Tuning a nanobody against a Bacillus DUF2513 protein

The starting design is a nanobody that lies against a DUF2513 domain-containing protein from Bacillus, using its CDR loops and part of its framework. All structures and outcomes here come from computer prediction, with no binding measured.

Target: MKRNIELQKEILLFLEEKEDIKPLPVECMNLPSITVEDTTDPNFIPLFYQVKLLKEEGLIEANISNGDCHTVFNLTSSGQDKVQFIKNDTLFNRTLDVFKKQALPITITLLADYAKSGSVILTV

Starting nanobody: EVQLVESGGGLVQAGESLRLSCAASGSDFRKLSFGWYRQPPGKQREGVAAITIGSYPMYAESVKGRFAISKANAKNTVYLQMNSLRPEDTAVYYCKVTDGNRLYWGQGTQVTVSS

A model of the two together, with the target as the first chain:
């Protein structure tokens, strides 16, 4: 399974507008790039994996450990900062294009950091 | 329980426009997030557009610049304006709603675009 940056962008935009702190099953998100009917849908695991990556990046709160729970809660403070960058479609797409042309690692965090500083700061 | 009714489908020629409507009842409409999805003949259902509770629109790449989703709170209705229609846009279009706990699907409306 691969990182899907466009789907991750959609997840962040959806969660920014979530107005409660209750757990939401991942399949209940309205995302234009994917639809998931239930946990048996072949698209469930691809969506779940993107949620897992965003949680590991520290951008969202979710309960996905051990496969027992498949819920999202809200953006973290860092996720709120990053969502402001991705709302600027021109800047987001330019930054993404730069990373693709240079074969750089593509994450929401790295794209946002580049857009803020005007350079890539890779600490790996 | 949320109930959904899609309408506005039909037969059109390539390059023409249609406007789909999704009327919702049974919950506070302002707190609902909506998505439009479609199932082309012989294919799996796919995403088209979504709109957040705060009316932020998102689109699948294949429809960006041609389709526009909007949320009319006063009318309890979400619209999908479909411009520059192509034969590959032929599908049953479904409205999907989430209220923060559950998801609900409409019955679907057929859109057919002839070349």
């Amino acid at each position: 399974m691969k990182r899907n940056i466009e789907l991750q962008k959609e997840i962040l935009l959806f969660l920014e507008e979530k107005e409660d702190i209750k757990p939401l099953p991942v399949e209940c998100m309205n995302l234009p790039s994917i639809t998931v009917e239930d946990t048996t849908d072949p698209n469930f695991i691809p969506l779940f994996y993107q949620v897992k990556l965003l949680k590991e990046e520290g951008l969202i709160e979710a309960n996905i450990s051990n496969g027992d729970c498949h819920t999202v809660f809200n953006l973290t403070s860092s996720g709120q900062d990053k969502v402001q960058f991705i709302k600027n479609d021109t800047l987001f797409n330019r930054t993404l294009d730069v990373f693709k042309k240079q074969a750089l690692p593509i994450t929401i965090t790295l794209l946002a950091d580049y857009a803020k500083s005007g350079s890539v700061i890779l600490t790996v | 329980e949320v109930q959904l009714v899609e309408s506005g489908g039909g037969l059109v020629q390539a390059g023409e426009s249609l406007r789909l409507s999704c009327a919702a009842s049974g919950s506070d409409f302002r707190k609902l997030s909506f998505g439009w999805y479609r199932q082309p003949p012989g294919k799996q259902r796919e995403g088209v557009a979504a709109i957040t509770i705060g009316s932020y629109p998102m689109y699948a790449e294949s429809v960006k610049g041609r389709f526009a989703i909007s949320k009319a709170n006063a009318k309890n209705t979400v619209y999908l304006q479909m411009n520059s229609l192509r034969p590959e846009d032929t599908a049953v279009y479904y409205c999907k709603v989430t209220d923060g706990n559950r998801l609900y699907w409409g019955q679907g409306t057929q859109v057919t675009v002839s070349s």

Numbering runs sequentially along each chain, without an antibody scheme. Binder residues S33, Y37, A50 and K96 surround target N30. CDR2 lies along the target helix bearing E10, L13 and E17, while framework residues R45 and W105 meet target E37. Each trial mutates the baseline, the best binder so far.

1. Y56 in CDR2 rests against target L13 and K87. What does Y56R do? Prediction: the modelled interaction is essentially unchanged, and tyrosine stays. Arginine keeps those contacts, hydrogen-bonds to the K87 backbone and forms a salt bridge with target D89. The cost of stripping water from these charges may cancel the gain.

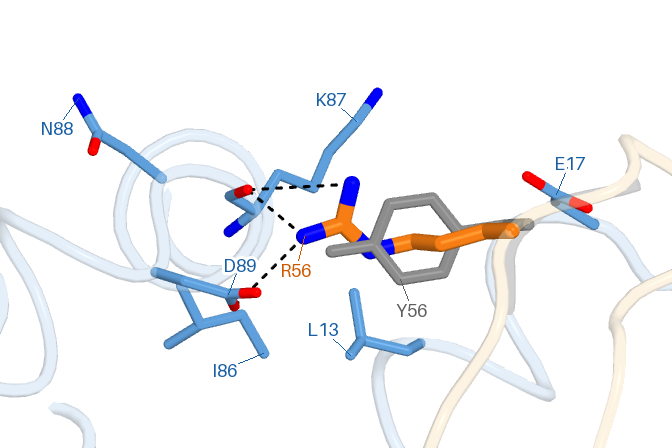
Y56R, with the old side chain gray, the new one orange, and target residues including L13, K87 and D89 blue. Dashes in these pictures mark polar contacts in a single prediction; some don't hold up in repeat predictions, and the text doesn't count them.

2. A50 in CDR2 sits against target N30. How does A50Y fare? Prediction: it is predicted to destabilize the complex greatly, so alanine stays. The binder can no longer be placed reliably, probably because a ring cannot fit where a methyl group did.

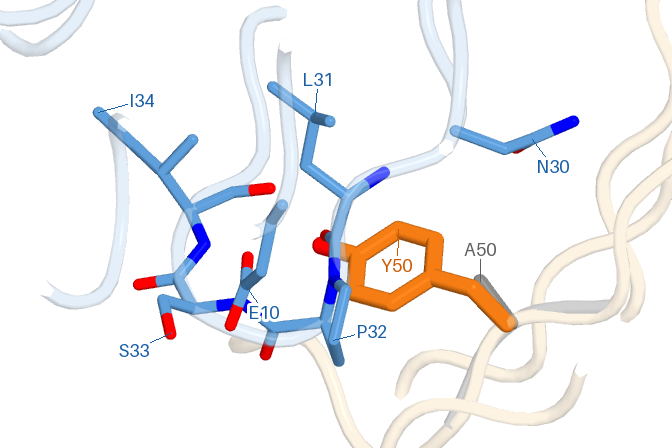
A50Y, overlaid on the earlier pose, near target E10, N30 and P32.

3. T98 in CDR3 touches target F14 and C28 and hydrogen-bonds to the C28 backbone. What follows from T98R? Prediction: predicted affinity decreases sharply, and threonine is kept. No dependable binding geometry emerges, suggesting that arginine is too long for this spot.

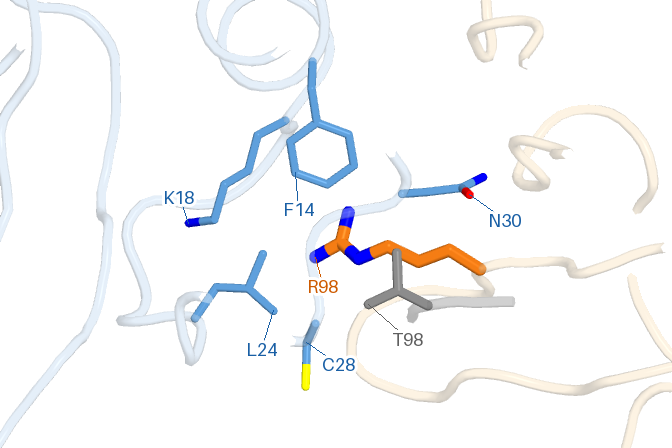
T98R beside target F14, L24 and C28.

4. In CDR2, I53 touches target E19, and the G54 backbone hydrogen-bonds to target E17. What about I53P/G54R? Prediction: the modelled interaction gets stronger, and both mutations enter the baseline. P53 and R54 lie against E17, the backbone bond survives, and R54 forms a salt bridge with E19. Binder T98 loses its bond to target C28, and binder L103 leaves target E27. Arginine plausibly suits this acidic patch and proline may stiffen the loop, but their effects cannot be separated.

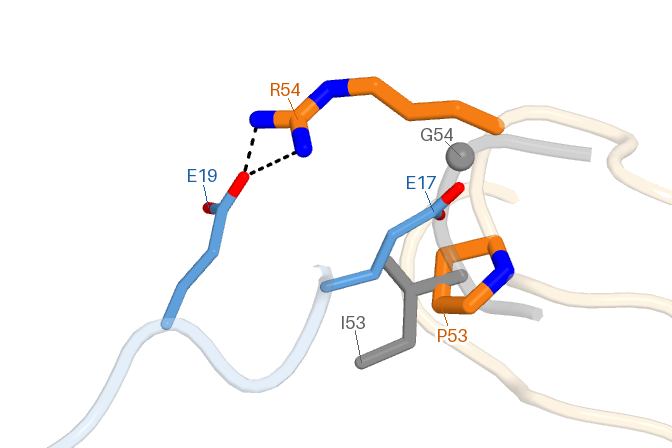
I53P/G54R with target E17 and E19.

5. T52 in CDR2 now touches and hydrogen-bonds to target E17. How does T52L compare? Prediction: it is predicted to weaken binding and is dropped. Leucine reaches target L13, F14 and E17, and binder T98 regains its bond, but binder Y56 leaves target K87. The added nonpolar contact apparently fails to repay losing the hydroxyl's bond to E17.

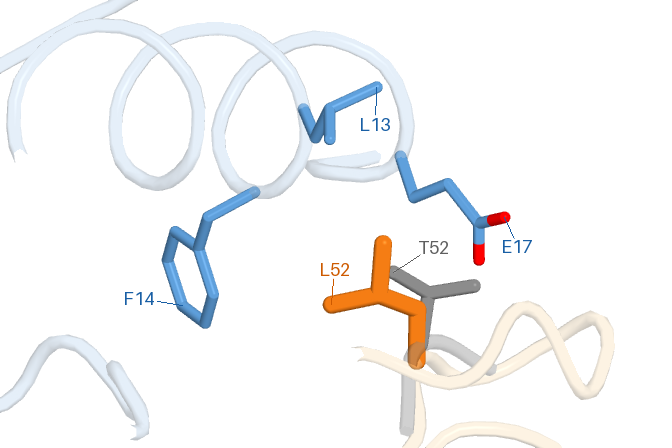
T52L next to target L13, F14 and E17.

6. G35 in CDR1 only grazes target N30. What happens with G35P? Prediction: the modelled interaction gets much weaker, so glycine remains. The binder's placement becomes uncertain. Proline adds bulk and removes the backbone NH, either of which could upset the strand beside N30.

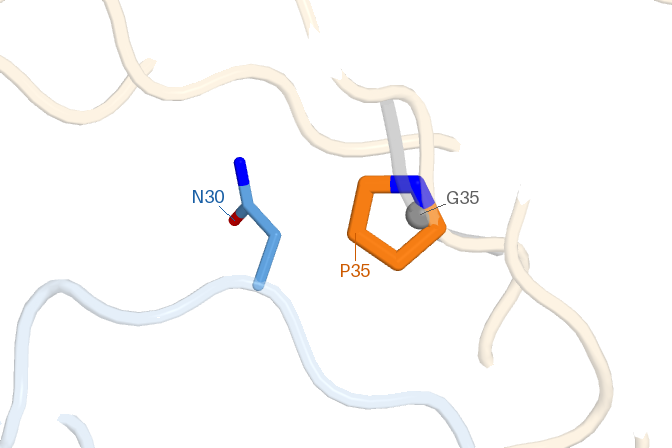
G35P near target N30.

7. Binder P53 contacts target E17, and binder M58 nestles among target E10, L13 and P32. What does P53I/M58L bring? Prediction: predicted affinity decreases steeply, and neither mutation is kept. Without a trustworthy arrangement of the chains, a looser loop and a poorer fit at position 58 both remain possible causes.

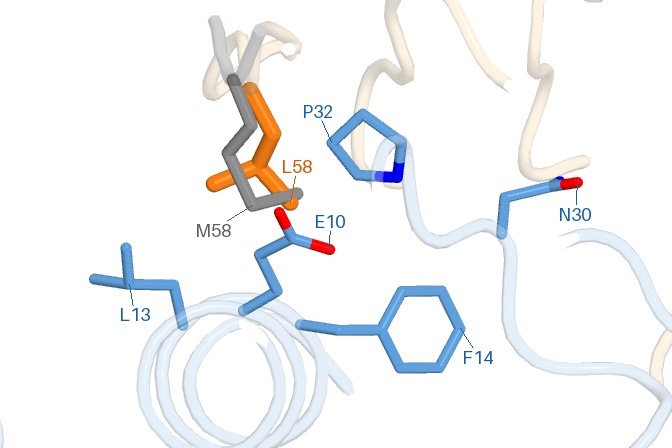
The M58L half of the pair, with target E10, L13 and P32.

8. K96 in CDR3 hydrogen-bonds to the target backbone at E27 and M29 and leans on N30. What is the effect of K96Y? Prediction: it is predicted to destabilize the complex severely, and lysine stays. No clear binding mode remains. A rigid ring probably cannot replace a flexible chain offering an ammonium group to backbone carbonyls.

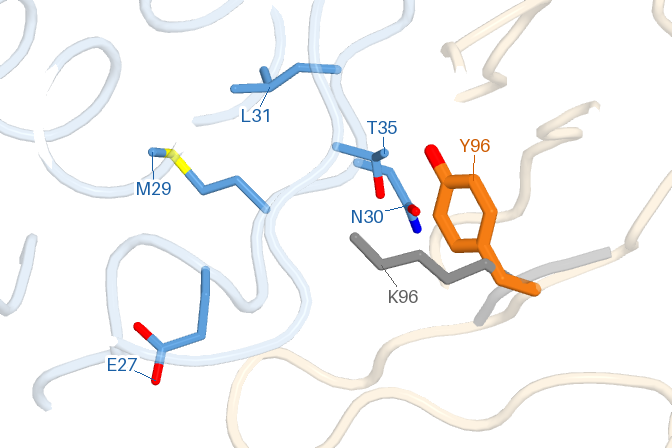
K96Y, overlaid on the earlier pose, near target E27, M29 and N30.

9. S33 in CDR1 hydrogen-bonds to target N30 through both backbone and side chain. Where does S33T lead? Prediction: predicted affinity decreases greatly, so serine is retained. The complex has no reliable geometry. Threonine keeps the hydroxyl, so crowding by its extra methyl group is the likely problem.

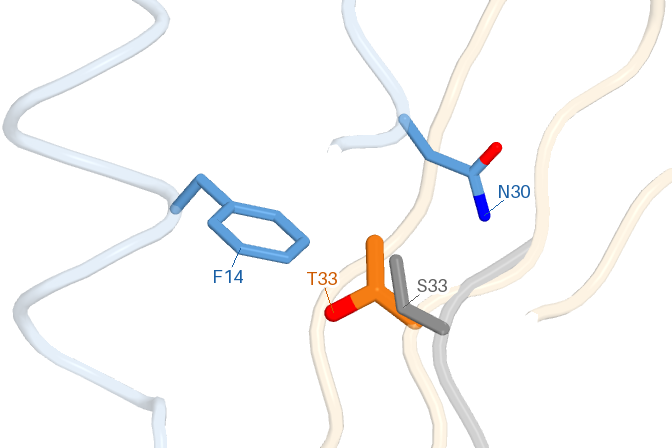
S33T beside target F14 and N30.

10. G100 in CDR3 just brushes target L24. What does G100N change? Prediction: it is predicted to strengthen binding and joins the baseline. Asparagine makes no consistent target contact. Binder T98 and N101 gain hydrogen bonds to the target backbone at C28 and P23, while binder K96 loses its bond to E27. The benefit may be indirect, through loop shape.

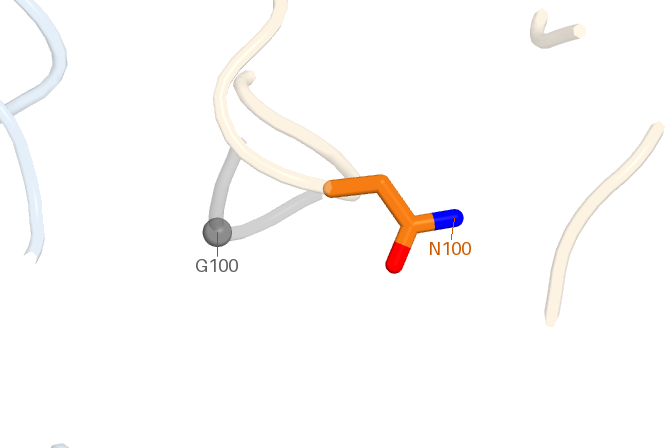
G100N, with the old binder overlaid on the new pose and no target residue near enough to draw.

11. L103 in CDR3 lies against target C28. How does L103A turn out? Prediction: predicted affinity increases, and alanine is carried forward. It still touches C28. Binder G35 gains a backbone hydrogen bond to target N30, binder K96 recovers its bond to E27, and binder R45 meets target T35, though the N101 bond goes. A smaller side chain may let the chains settle closer.

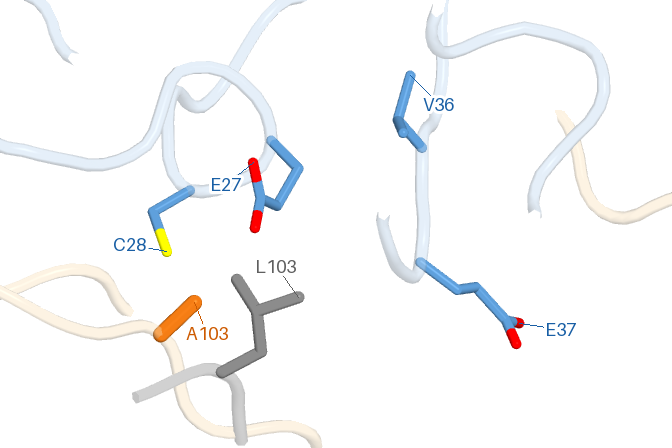
L103A with target E27, C28, V36 and E37.

12. The binder's G35 backbone now bonds to target N30, and its T52 to target E17. What comes of G35N/T52I? Prediction: the modelled interaction gets far weaker, and the pair is discarded. The binder finds no convincing position. Crowding at N30, loss of the threonine hydroxyl, or both could be responsible.

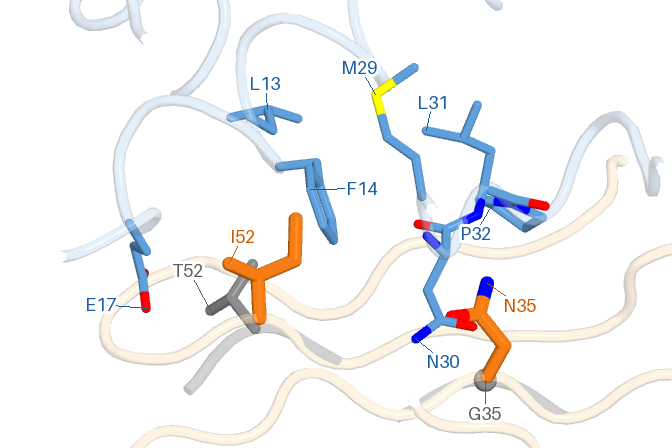
G35N/T52I, overlaid on the earlier pose, near target F14, E17 and N30.

13. Binder N100 now rests on target D20. What does the reversal N100G do? Prediction: predicted affinity holds about level, and asparagine stays. Glycine merely skims target K18, D20 and K22 to L24. The asparagine side chain seems dispensable once A103 is present, so a mutation's value can depend on its background.

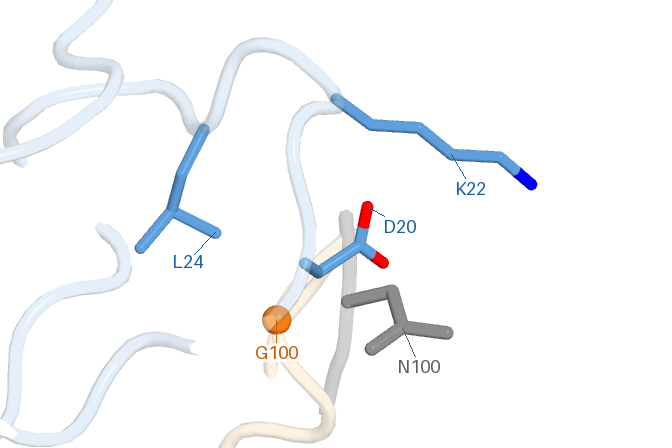
N100G near target D20, K22 and L24.

14. Binder A103 touches target C28. What about A103N? Prediction: it is predicted to weaken binding greatly, so alanine remains. Asparagine keeps that contact and hydrogen-bonds to the target E27 backbone, and binder A50 and N101 gain contacts. However, binder G35 and Y37 lose their bonds to target N30, and binder P53 leaves E17. The larger residue may shift the binder away from more valuable interactions.

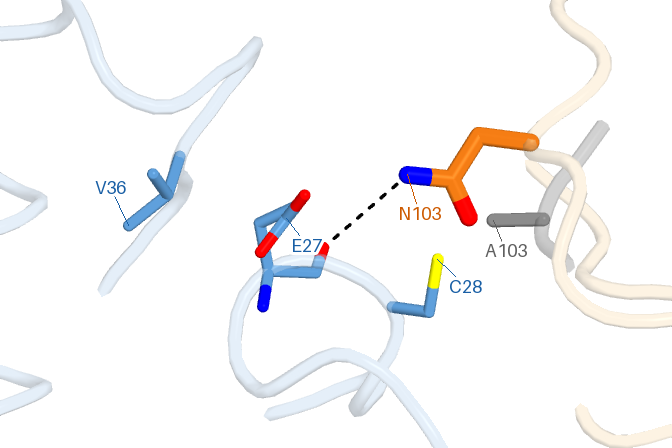
A103N beside target E27, C28 and V36.

15. Binder S33 touches target F14 and bonds to N30, while binder P53 meets target E17. How does S33I/P53R fare? Prediction: predicted affinity decreases drastically, and both are rejected. The new contacts cannot be read with confidence. A branched residue at 33 echoes S33T, though replacing proline may also contribute.

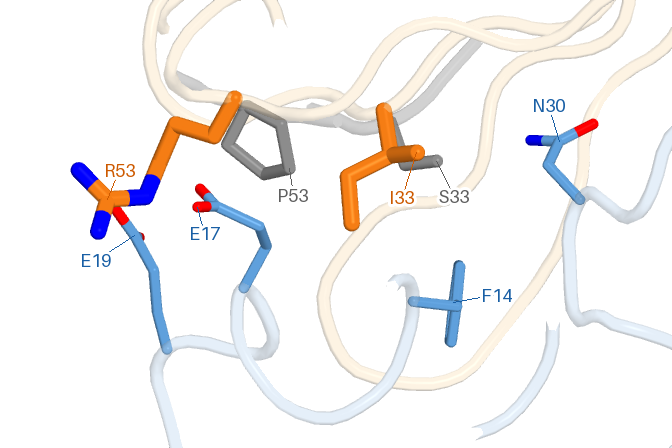
S33I/P53R with target F14, E17, E19 and N30.

16. F34 in CDR1 scarcely reaches target N30. What results from F34Q? Prediction: the modelled interaction gets weaker, and phenylalanine stays. Glutamine is equally peripheral, but neighbouring G35 loses its bond to N30. This position usually faces the nanobody core, so a polar replacement may unsettle the strand.

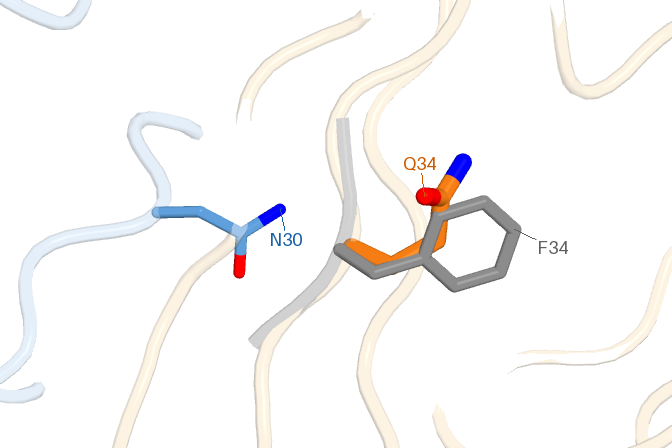
F34Q near target N30.

17. Binder M58 spans target E10, L13 and P32. What does M58L do alone? Prediction: it is predicted to destabilize the complex, and methionine is kept. Leucine retains E10 and P32 but loses L13, while binder G47 gains a backbone bond to target T35. Methionine's longer, unbranched chain probably reaches the helix better.

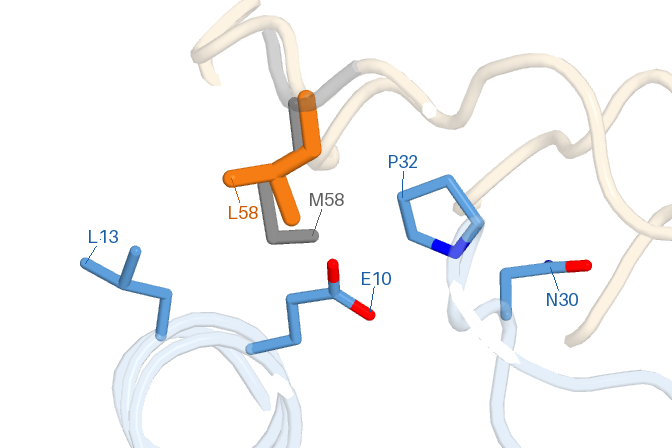
M58L among target E10, L13, N30 and P32.

18. K31 in CDR1 makes only glancing contact with target E19. What happens with K31N? Prediction: predicted affinity decreases sharply, so lysine stays. Asparagine also hardly meets E19. Binder G47 and A60 gain contacts with target T35 and P32, while binder G35 loses its bond to N30. Lost attraction to the acidic patch may matter, but the contacts do not explain so large an effect.

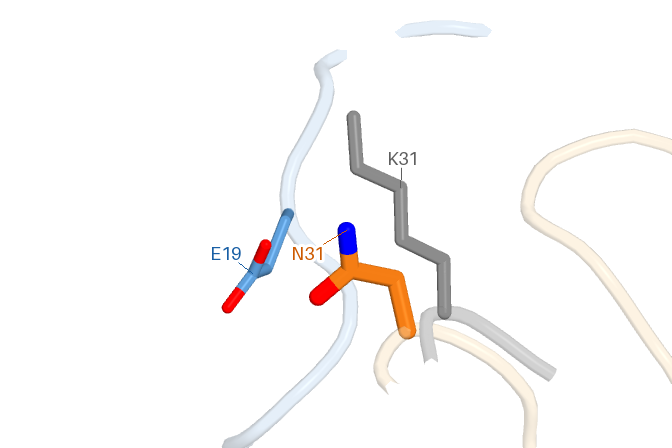
K31N near target E19.

The best design carries I53P/G54R/G100N/L103A. Its interface is modelled with confidence, and its predicted binding is much stronger than that of the starting nanobody.

Final nanobody: EVQLVESGGGLVQAGESLRLSCAASGSDFRKLSFGWYRQPPGKQREGVAAITPRSYPMYAESVKGRFAISKANAKNTVYLQMNSLRPEDTAVYYCKVTDNNRAYWGQGTQVTVSS

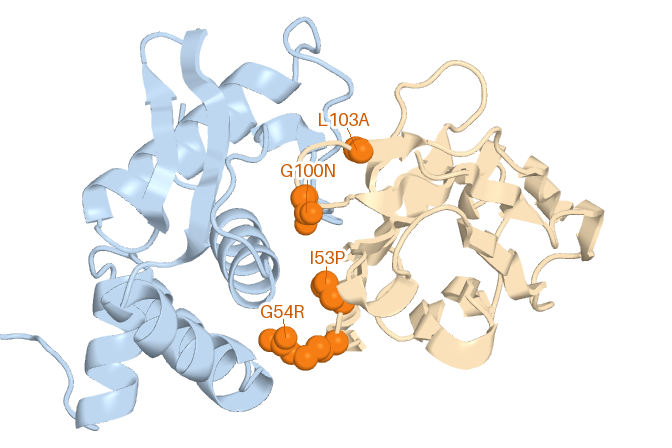
The final complex, with the target pale blue, the binder pale orange and the mutated side chains as orange spheres.

The predictions favor, above all, a close fit around target N30. That means small binder residues at S33, G35 and A50, hydrogen bonding from Y37, and K96 and T98 engaging the nearby target backbone. Along the target helix, they favor a hydroxyl at T52, flexible methionine at 58, and the P53/R54 pair facing acidic E17 and E19. Framework R45 pairs with target E37 but was never varied.

Binder position 103 does best with alanine among the residues tried, while 56 accepts tyrosine or arginine and, alongside A103, 100 accepts asparagine or glycine. The predictions argue against adding bulk around target N30, trading its hydrogen bonds for peripheral contacts, or treating binder K31 and F34 as free to change because they hardly touch the target.